# Side-chain preferences of a nanobody against an S26 signal peptidase

## The starting interface

The starting design is a 126-residue nanobody (VHH) that lies against the strands and an adjoining loop of an S26 family signal peptidase from Actinomycetota. All structures and binding outcomes described here come from computation, not measurement.

Target sequence: MRYGMAVVSGLSMIPTLAPDERLLIRHDGPMVLGDLVIFKRNNQYDIKRIIRIEADGIFAQGDNDLVSTDSRSYGLIPFDDVLGTVTYRLWPKPGRIKQG

Starting nanobody: QVQLVETGGGLVQPGGSLRLSCTASGFPFEFYIMRWVRQAPGKGLEWLSGIMFNGHETTYADSVKGRFTISRDNAKNTLYLQMNSLQPDDTAVYFCAADELKLDDFGFPPHFPAYWGQGTQVTVSS

The predicted pose of the binder on its target:
Amino acid sequence: MRYGMAVVSGLSMIPTLAPDERLLIRHDGPMVLGDLVIFKRNNQYDIKRIIRIEADGIFAQGDNDLVSTDSRSYGLIPFDDVLGTVTYRLWPKPGRIKQG
Amino acid sequence: QVQLVETGGGLVQPGGSLRLSCTASGFPFEFYIMRWVRQAPGKGLEWLSGIMFNGHETTYADSVKGRFTISRDNAKNTLYLQMNSLQPDDTAVYFCAADELKLDDFGFPPHFPAYWGQGTQVTVSS
């Protein structure tokens, strides 16, 4: 099982995630609707909620409609750009992340 | 107690090769992005290379692309830098650093790596 850690620094997932929260990421697990997916875009990494999974990619949206730029603007996220999904918040308040 | 310890530096002739190692302890190495950074005499820090915690994504500065190769062994808590075709302007102190993956909608917040090694001297001279 391959895991990593990431730090939230944007606002697109408020109120689900806030800046400075530390997240446990799984690289090799299945993706399901409602998961938080982490992916590469424009030489940076971003996090959004999976709304639907299609044959050639993932349609994902931020939980904060006011500030999220996501698949509604740029379309499907290719599977090859996916780093993994969030399994758990590590800090500051350890626990499961609410499903969407 | 967190430690990052670089080894493998030394004196090498132009065109030669060195392999640097960085051994980590005191933190969960496999959760961090790892990077190599160097500082030439009288100069600022130069970012050289980075490697994702899963080892599959790597980045390189243009100055070293094609000559240097970053790798990691999470079972040994060790980061490596293979340096080939070394030239005198590669002379520097080489540092390893542990960094956190930032999830940026906007890509702007500056950050400084969480942990740094003490550095190892590489000198390329005839």
């Amino acid at each position: 099982m391959r895991y990593g850690m990431a730090v939230v620094s944007g606002l697109s997932m408020i109120p689900t995630l806030a800046p400075d929260e530390r997240l446990l990421i799984r690289h090799d697990g299945p993706m399901v609707l409602g998961d938080l997916v982490i992916f590469k875009r424009n030489n940076q990494y971003d996090i959004k909620r999976i709304i639907r999974i299609e044959a050639d990619g993932i349609f994902a949206q931020g939980d904060n409609d006011l500030v999220s730029t996501d698949s509604r603007s740029y379309g499907l996220i290719p599977f090859d750009d996916v780093l993994g999904t969030v399994t758990y918040r590590l800090w500051p308040k350890p626990g499961r992340i609410k499903q969407g | 107690q967190v430690q990052l310890v670089e080894t493998g530096g030394g004196l090498v002739q132009p065109g030669g090769s060195l392999r640097l190692s960085c051994t980590a302890s005191g933190f969960p190495f496999e959760f961090y992005i790892m990077r190599w950074v160097r500082q030439a005499p009288g100069k600022g820090l130069e970012w050289l290379s980075g490697i994702m915690f899963n080892g599959h994504e790597t980045t390189y500065a243009d100055s070293v692309k094609g000559r240097f190769t970053i790798s990691r062994d999470n079972a040994k808590n060790t980061l490596y830098l293979q340096m080939n075709s070394l030239q005198p302007d590669d002379t520097a102190v080489y540092f390893c650093a542990a960094d956190e993956l930032k999830l940026d909608d906007f890509g702007f917040p500056p950050h400084f790596p969480a942990y740094w090694g003490q550095g190892t001297q590489v000198t390329v001279s005839s």

Numbering is sequential along each chain and follows no antibody scheme. In CDR3, binder L101, L103 and D104 form backbone hydrogen bonds with the target, and L103 packs against target A6, V7, I38, Y45 and I47. In CDR1, binder F31 covers target Y3, G4, M5 and L24. In CDR2, binder M52 rests on target Y45 and L83, and binder F53 on target G4 and H27. Binder E57, E100 and D105 form salt bridges with target K40, R22 and K48, respectively. All substitutions are in the binder.

## CDR3 and its neighbours along the target strands

For L103T with G107S, the predicted binding verdict is unfavorable. Threonine shortens a well-packed leucine and adds a hydroxyl in hydrophobic surroundings, whereas binder G107 only grazes target Q44. Lost packing is a plausible cause, but the variant cannot be placed reliably. The starting design remains the current lead.

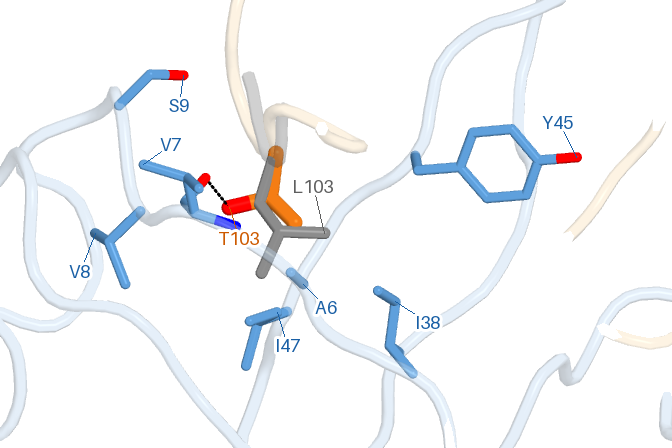
L103T near target A6, V7, I38, Y45 and I47, with the old side chain gray, the new one orange and target residues blue. The close-ups each come from a single predicted structure, whose polar contacts are dashed; the text goes by what most predictions agree on, which may be fewer bonds.

With F31L and E100L, the modelled complex seems more tightly bound. Binder L31 keeps the phenylalanine's packing partners and adds a backbone hydrogen bond to target M5. Binder L100 trades the salt bridge to target R22 for packing against it, and plausibly suits the nonpolar target M5 and V7 better than a carboxylate does. Elsewhere, binder F106 gains target Q44, and binder E57 loses its bridge to target K40. Both substitutions are carried forward.

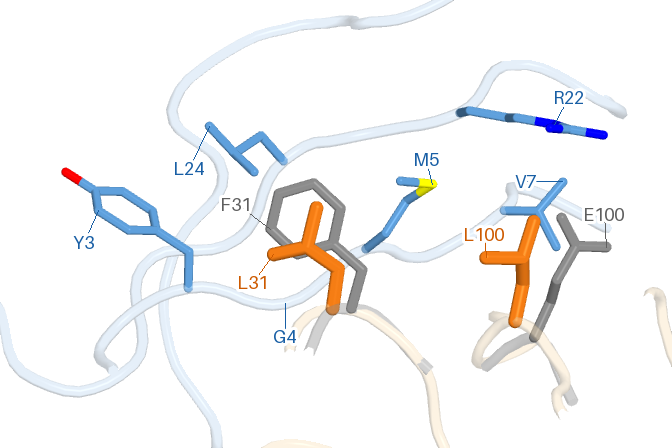
F31L and E100L with target Y3, M5, V7 and R22.

With M52L, D104E and F106S in place, predicted binding is stronger than for the current lead. Binder L52 packs as methionine does. The longer E104 retains the hydrogen bond to target S12 and the salt bridge to target K48 that D104 makes in the current lead, and adds packing on target D46 and I47. Binder S106 gives up contact with target Q44. The individual contributions are unresolved, and this variant becomes the current lead.

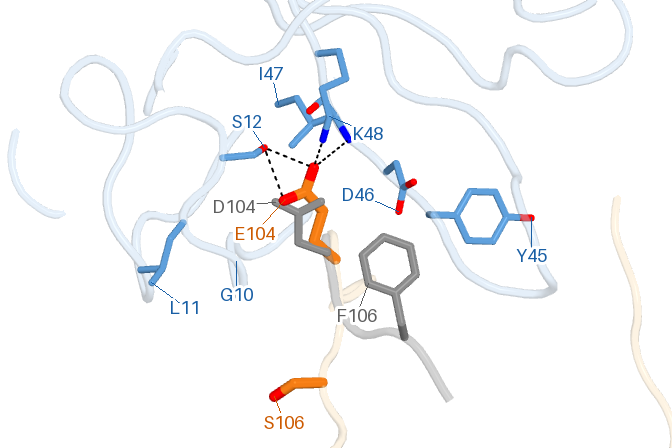
D104E and F106S with target S12, D46, I47 and K48.

L100V and D105E leave the binder's predicted affinity about the same. Binder V100 loses target R22 but reaches A6 while keeping M5 and V7, suggesting that a smaller aliphatic residue suffices. Either acid at binder position 105 only brushes target S9 and Q44. Neither substitution is kept.

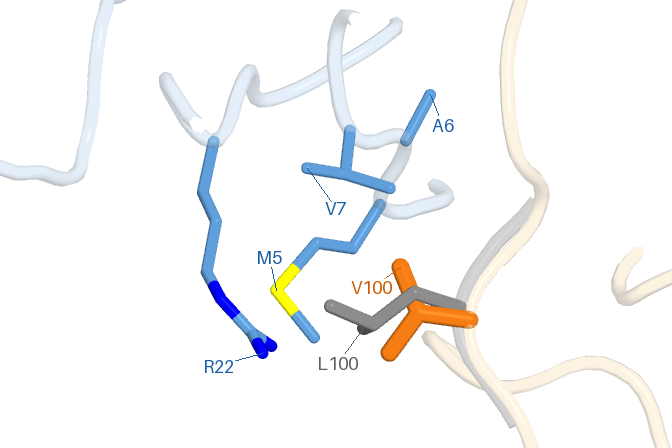
L100V with target M5, A6, V7 and R22.

Looking at L103T, E104R and S106M, the computed verdict is strongly unfavorable, and no reliable pose emerges. The variant removes the leucine at binder position 103 and puts a positive charge where E104 pairs with target K48. Either could be responsible, and the current lead stands.

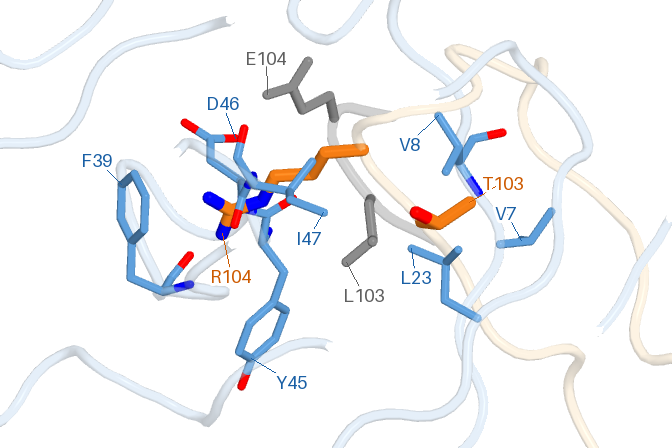
L103T and E104R overlaid on the earlier design's pose, with target V7, Y45, D46 and I47.

With L31I and E104Y, the modelled complex seems more loosely bound. Binder I31 reproduces the leucine's contacts. Binder Y104 keeps the backbone bond to target Y45 but shifts onto target Q44, losing S12 and K48, while binder L103 loses its backbone bond to target G10. These changes point toward position 104 without isolating it, and the pair is dropped.

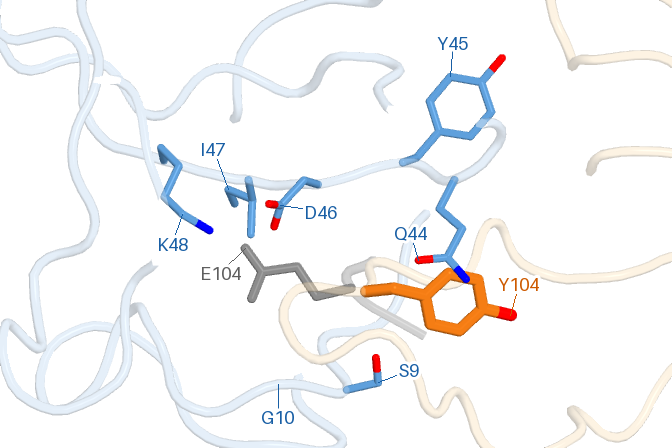
E104Y with target G10, Q44, Y45 and K48.

## CDR2 and the adjoining loops

With F53L and S106Y in place, predicted binding is much weaker than for the current lead, which is retained. Binder L53 keeps target G4 but exchanges M5 for H27, and binder L52 loses target L83. New contacts from binder Y106 to target Q44 and binder N54 to target R2 do not compensate. The flat phenyl ring may cover a target glycine better than leucine can, although the tyrosine could also be costly.

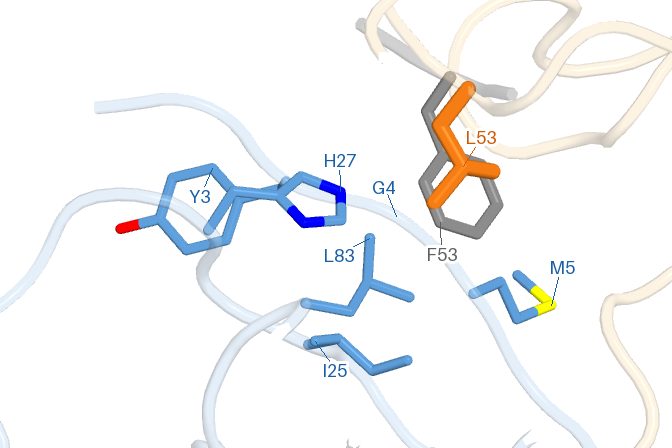
F53L with target G4, M5, H27 and L83.

Y32W and F53L are predicted to render the binder far less potent at binding the target. Tryptophan enlarges a residue that only skims target M5, and the ring at binder position 53 is again removed. No dependable pose shows which matters more, and both are discarded.

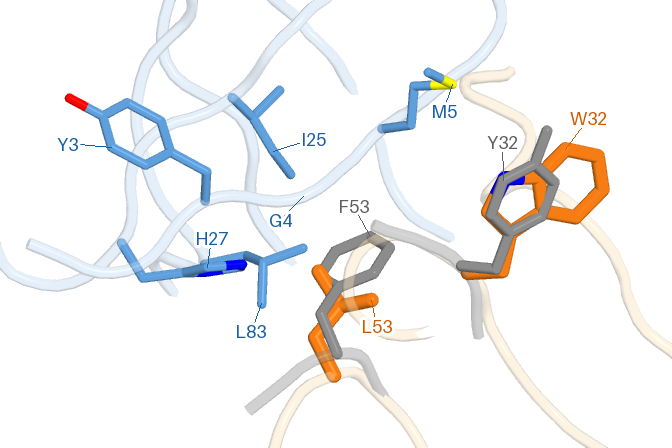
F53L and Y32W with target Y3, G4, M5 and H27.

For F53T, L101Y and L103F, the predicted verdict is strongly unfavorable, with no trustworthy placement. Besides losing the CDR2 ring, the variant puts aromatics at both leucines whose backbones pair with target V7. Their bulk may obstruct that pairing. The current lead is unchanged.

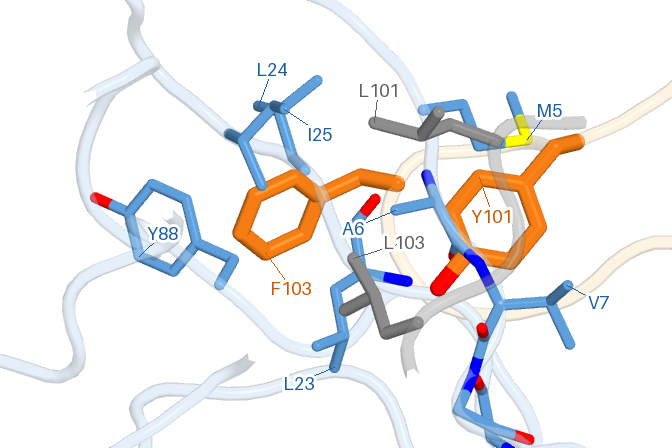
L103F and L101Y overlaid on the earlier design's pose, with target M5, A6, V7 and V8.

With L31F, E57L and E104R, the computed complex seems far more loosely bound, and its geometry is uncertain. Phenylalanine at binder position 31 is accommodated in the starting design, and binder E57 is now peripheral. Charge reversal near target K48 is therefore a reasonable suspect. None of these substitutions is retained.

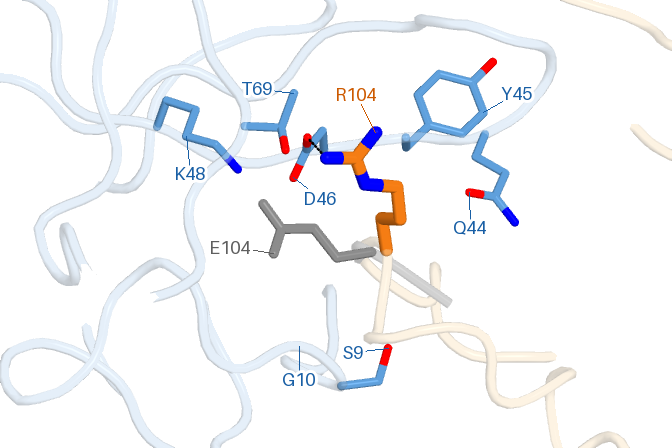
E104R with target Q44, Y45, D46 and K48.

With L52W and K102F in place, binding is expected to be much weaker than for the current lead, which stays. Large rings replace binder L52, on target Y45 and L83, and binder K102, on target V7. Crowding is possible, but the variant has no reliable pose to confirm it.

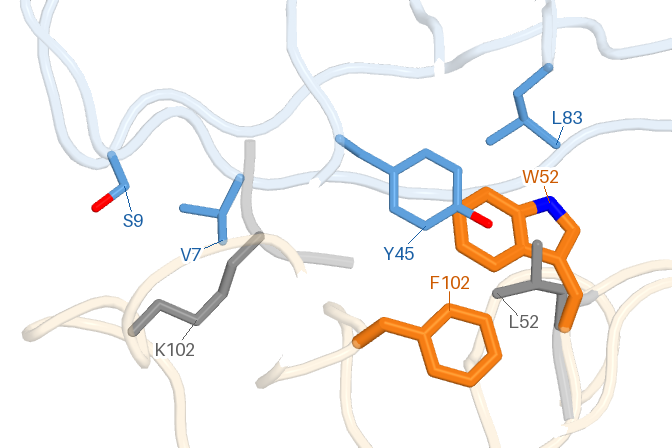
L52W and K102F overlaid on the earlier design's pose, with target V7, S9, Y45 and L83.

## The CDR3 backbone pairing and the target loop

E30F, L103T and D105G together lower the binder's predicted affinity. Binder T103 hydrogen-bonds to the backbone of target V7 and S9, but packs only on target I47 and loses the backbone bond to target G10. Binder F30 gains packing on target Y3, and binder G105 remains marginal. Polar contacts appear to be a poor exchange for the leucine's packing, and the variant is set aside.

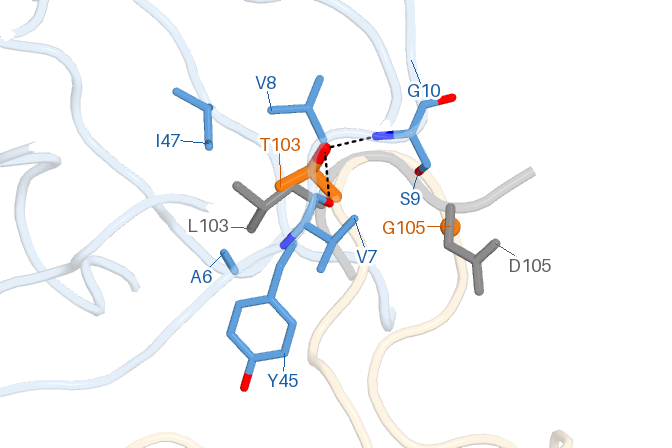
L103T and D105G with target V7, S9, G10 and I47.

Looking at L31F and L101Q, the computed verdict is strongly unfavorable, and the current lead holds. Glutamine brings a polar amide to where binder L101 packs on target A6 and Y45, while F31 restores a residue that initially lacks the backbone bond to target M5. Without a credible pose, both explanations remain tentative.

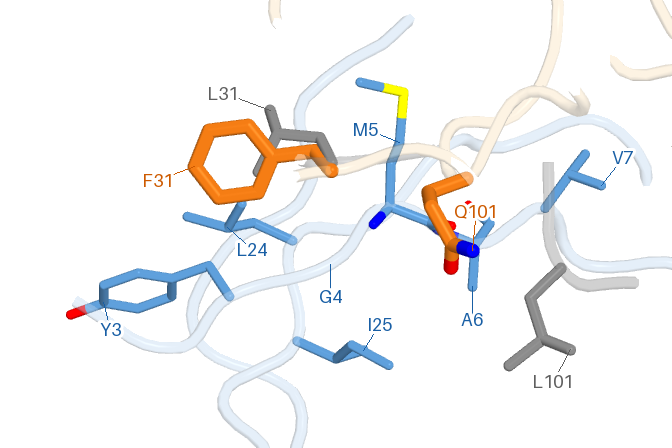
L31F and L101Q overlaid on the earlier design's pose, with target Y3, M5, A6 and V7.

With K102M and E104V, the modelled complex seems much more loosely bound and has no well-defined arrangement. Methionine could plausibly mimic the lysine's packing on target V7, but valine cannot reproduce the glutamate's side-chain bonds to target S12 and K48. Neither is carried forward.

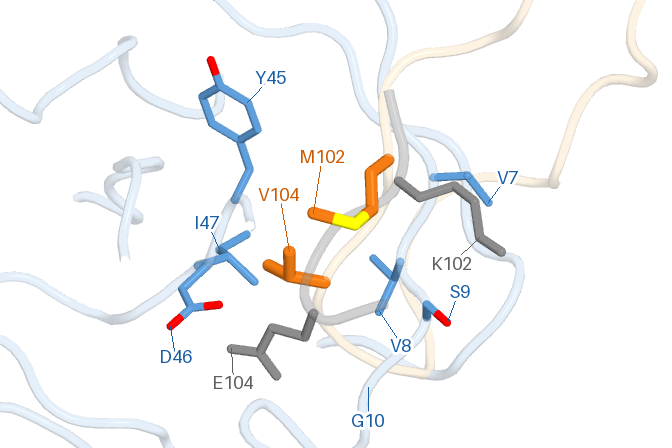
E104V and K102M overlaid on the earlier design's pose, with target V7, G10, Y45 and I47.

With K102T, E104I and S106D in place, predicted binding is weaker than for the current lead, which is kept. Binder T102 scarcely reaches target V7. Binder I104 retains the backbone bond to target Y45 but loses S12 and K48, and binder L103 loses its bond to target G10. New hydrogen bonds from binder D105 to target S12 and binder D106 to target T69 apparently do not make up the difference.

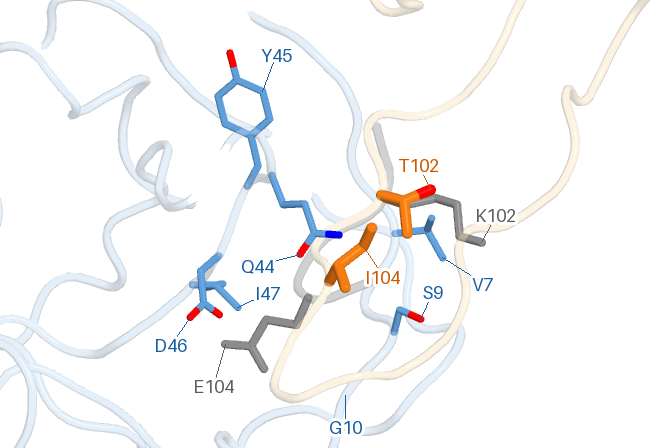
E104I and K102T with target V7, G10, Q44 and Y45.

Y32A, L103Y and D105T render the binder far less potent in predicted binding, and are not adopted. Binder Y32 and D105 make only glancing contacts, so a poor fit of tyrosine in the leucine's hydrophobic site is the simplest inference. The variant's own contacts cannot be assigned reliably.

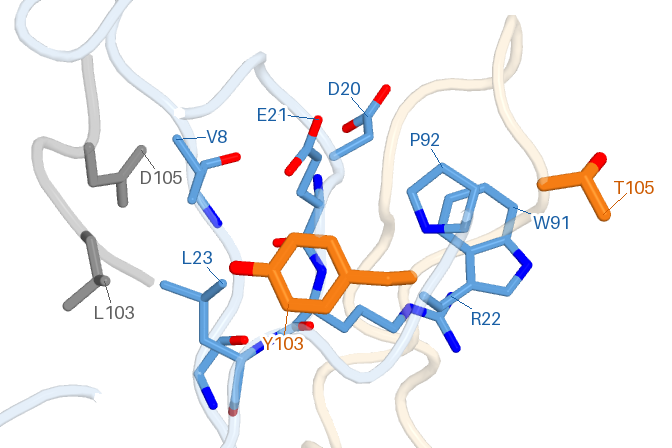
L103Y and D105T overlaid on the earlier design's pose, with target A6, V8, R22 and L23.

For L52M, L100V and E104D, the predicted verdict is neutral, and the current lead is unchanged. Binder M52 and V100 preserve hydrophobic packing. Binder D104 keeps only the backbone bond to target Y45, so the links to target S12 and K48 vanish without an evident net cost. Their loss alone therefore seems insufficient to explain the weaker variants at this position.

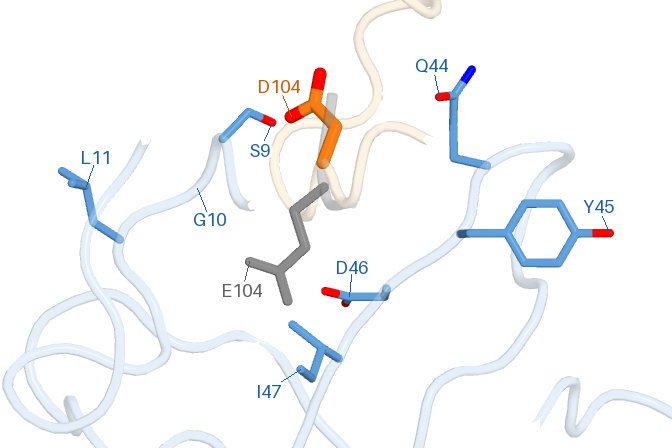
E104D with target G10, Y45, D46 and I47.

With E57D and K102R, the modelled complex seems more tightly bound. Binder R102 replaces packing on target V7 with a hydrogen bond to target S9, consistent with arginine's long reach and polar tip. Binder D57 stays peripheral. Binder F53 and N54 gain target L83, while F53 and L101 lose contacts with target M5. Neither substitution is isolated, and both enter the current lead.

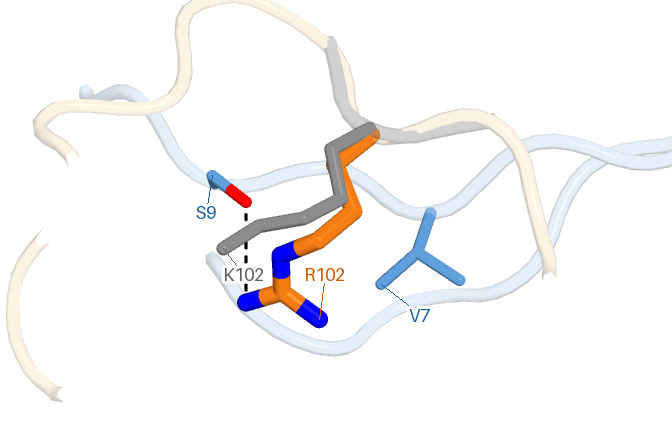
K102R with target V7 and S9.

## The complete interface

This last variant is the best overall and carries F31L, M52L, E57D, E100L, K102R, D104E and F106S. Its predicted binding is far stronger than that of the starting design, although the interface is modelled with only moderate confidence.

Final nanobody: QVQLVETGGGLVQPGGSLRLSCTASGFPFELYIMRWVRQAPGKGLEWLSGILFNGHDTTYADSVKGRFTISRDNAKNTLYLQMNSLQPDDTAVYFCAADLLRLEDSGFPPHFPAYWGQGTQVTVSS

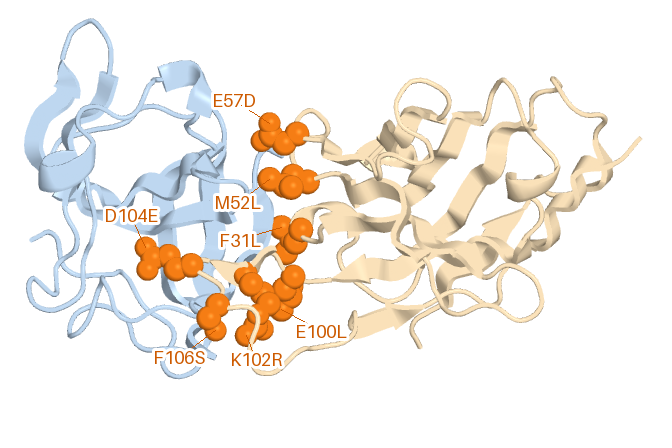
The final complex, with the target pale blue, the binder pale orange and side chains that differ from the start as orange spheres.

The predictions favor a CDR3 that pairs its backbone with target V7, S9, G10 and Y45, with leucines at binder positions 101 and 103 covering the neighbouring hydrophobic surface. They also favor an acid at binder position 104, an aliphatic residue at 100 and a long basic residue at 102. In the binder's other loops, the preferred pattern is leucine at 31, leucine or methionine at 52, and phenylalanine at 53.

Because every variant combines substitutions, these preferences are inferences. Within that limit, the predictions argue against polar or aromatic replacements at binder positions 101 and 103, neutral or positive residues at 104, large rings at 52 and 102, and removal of the ring at 53.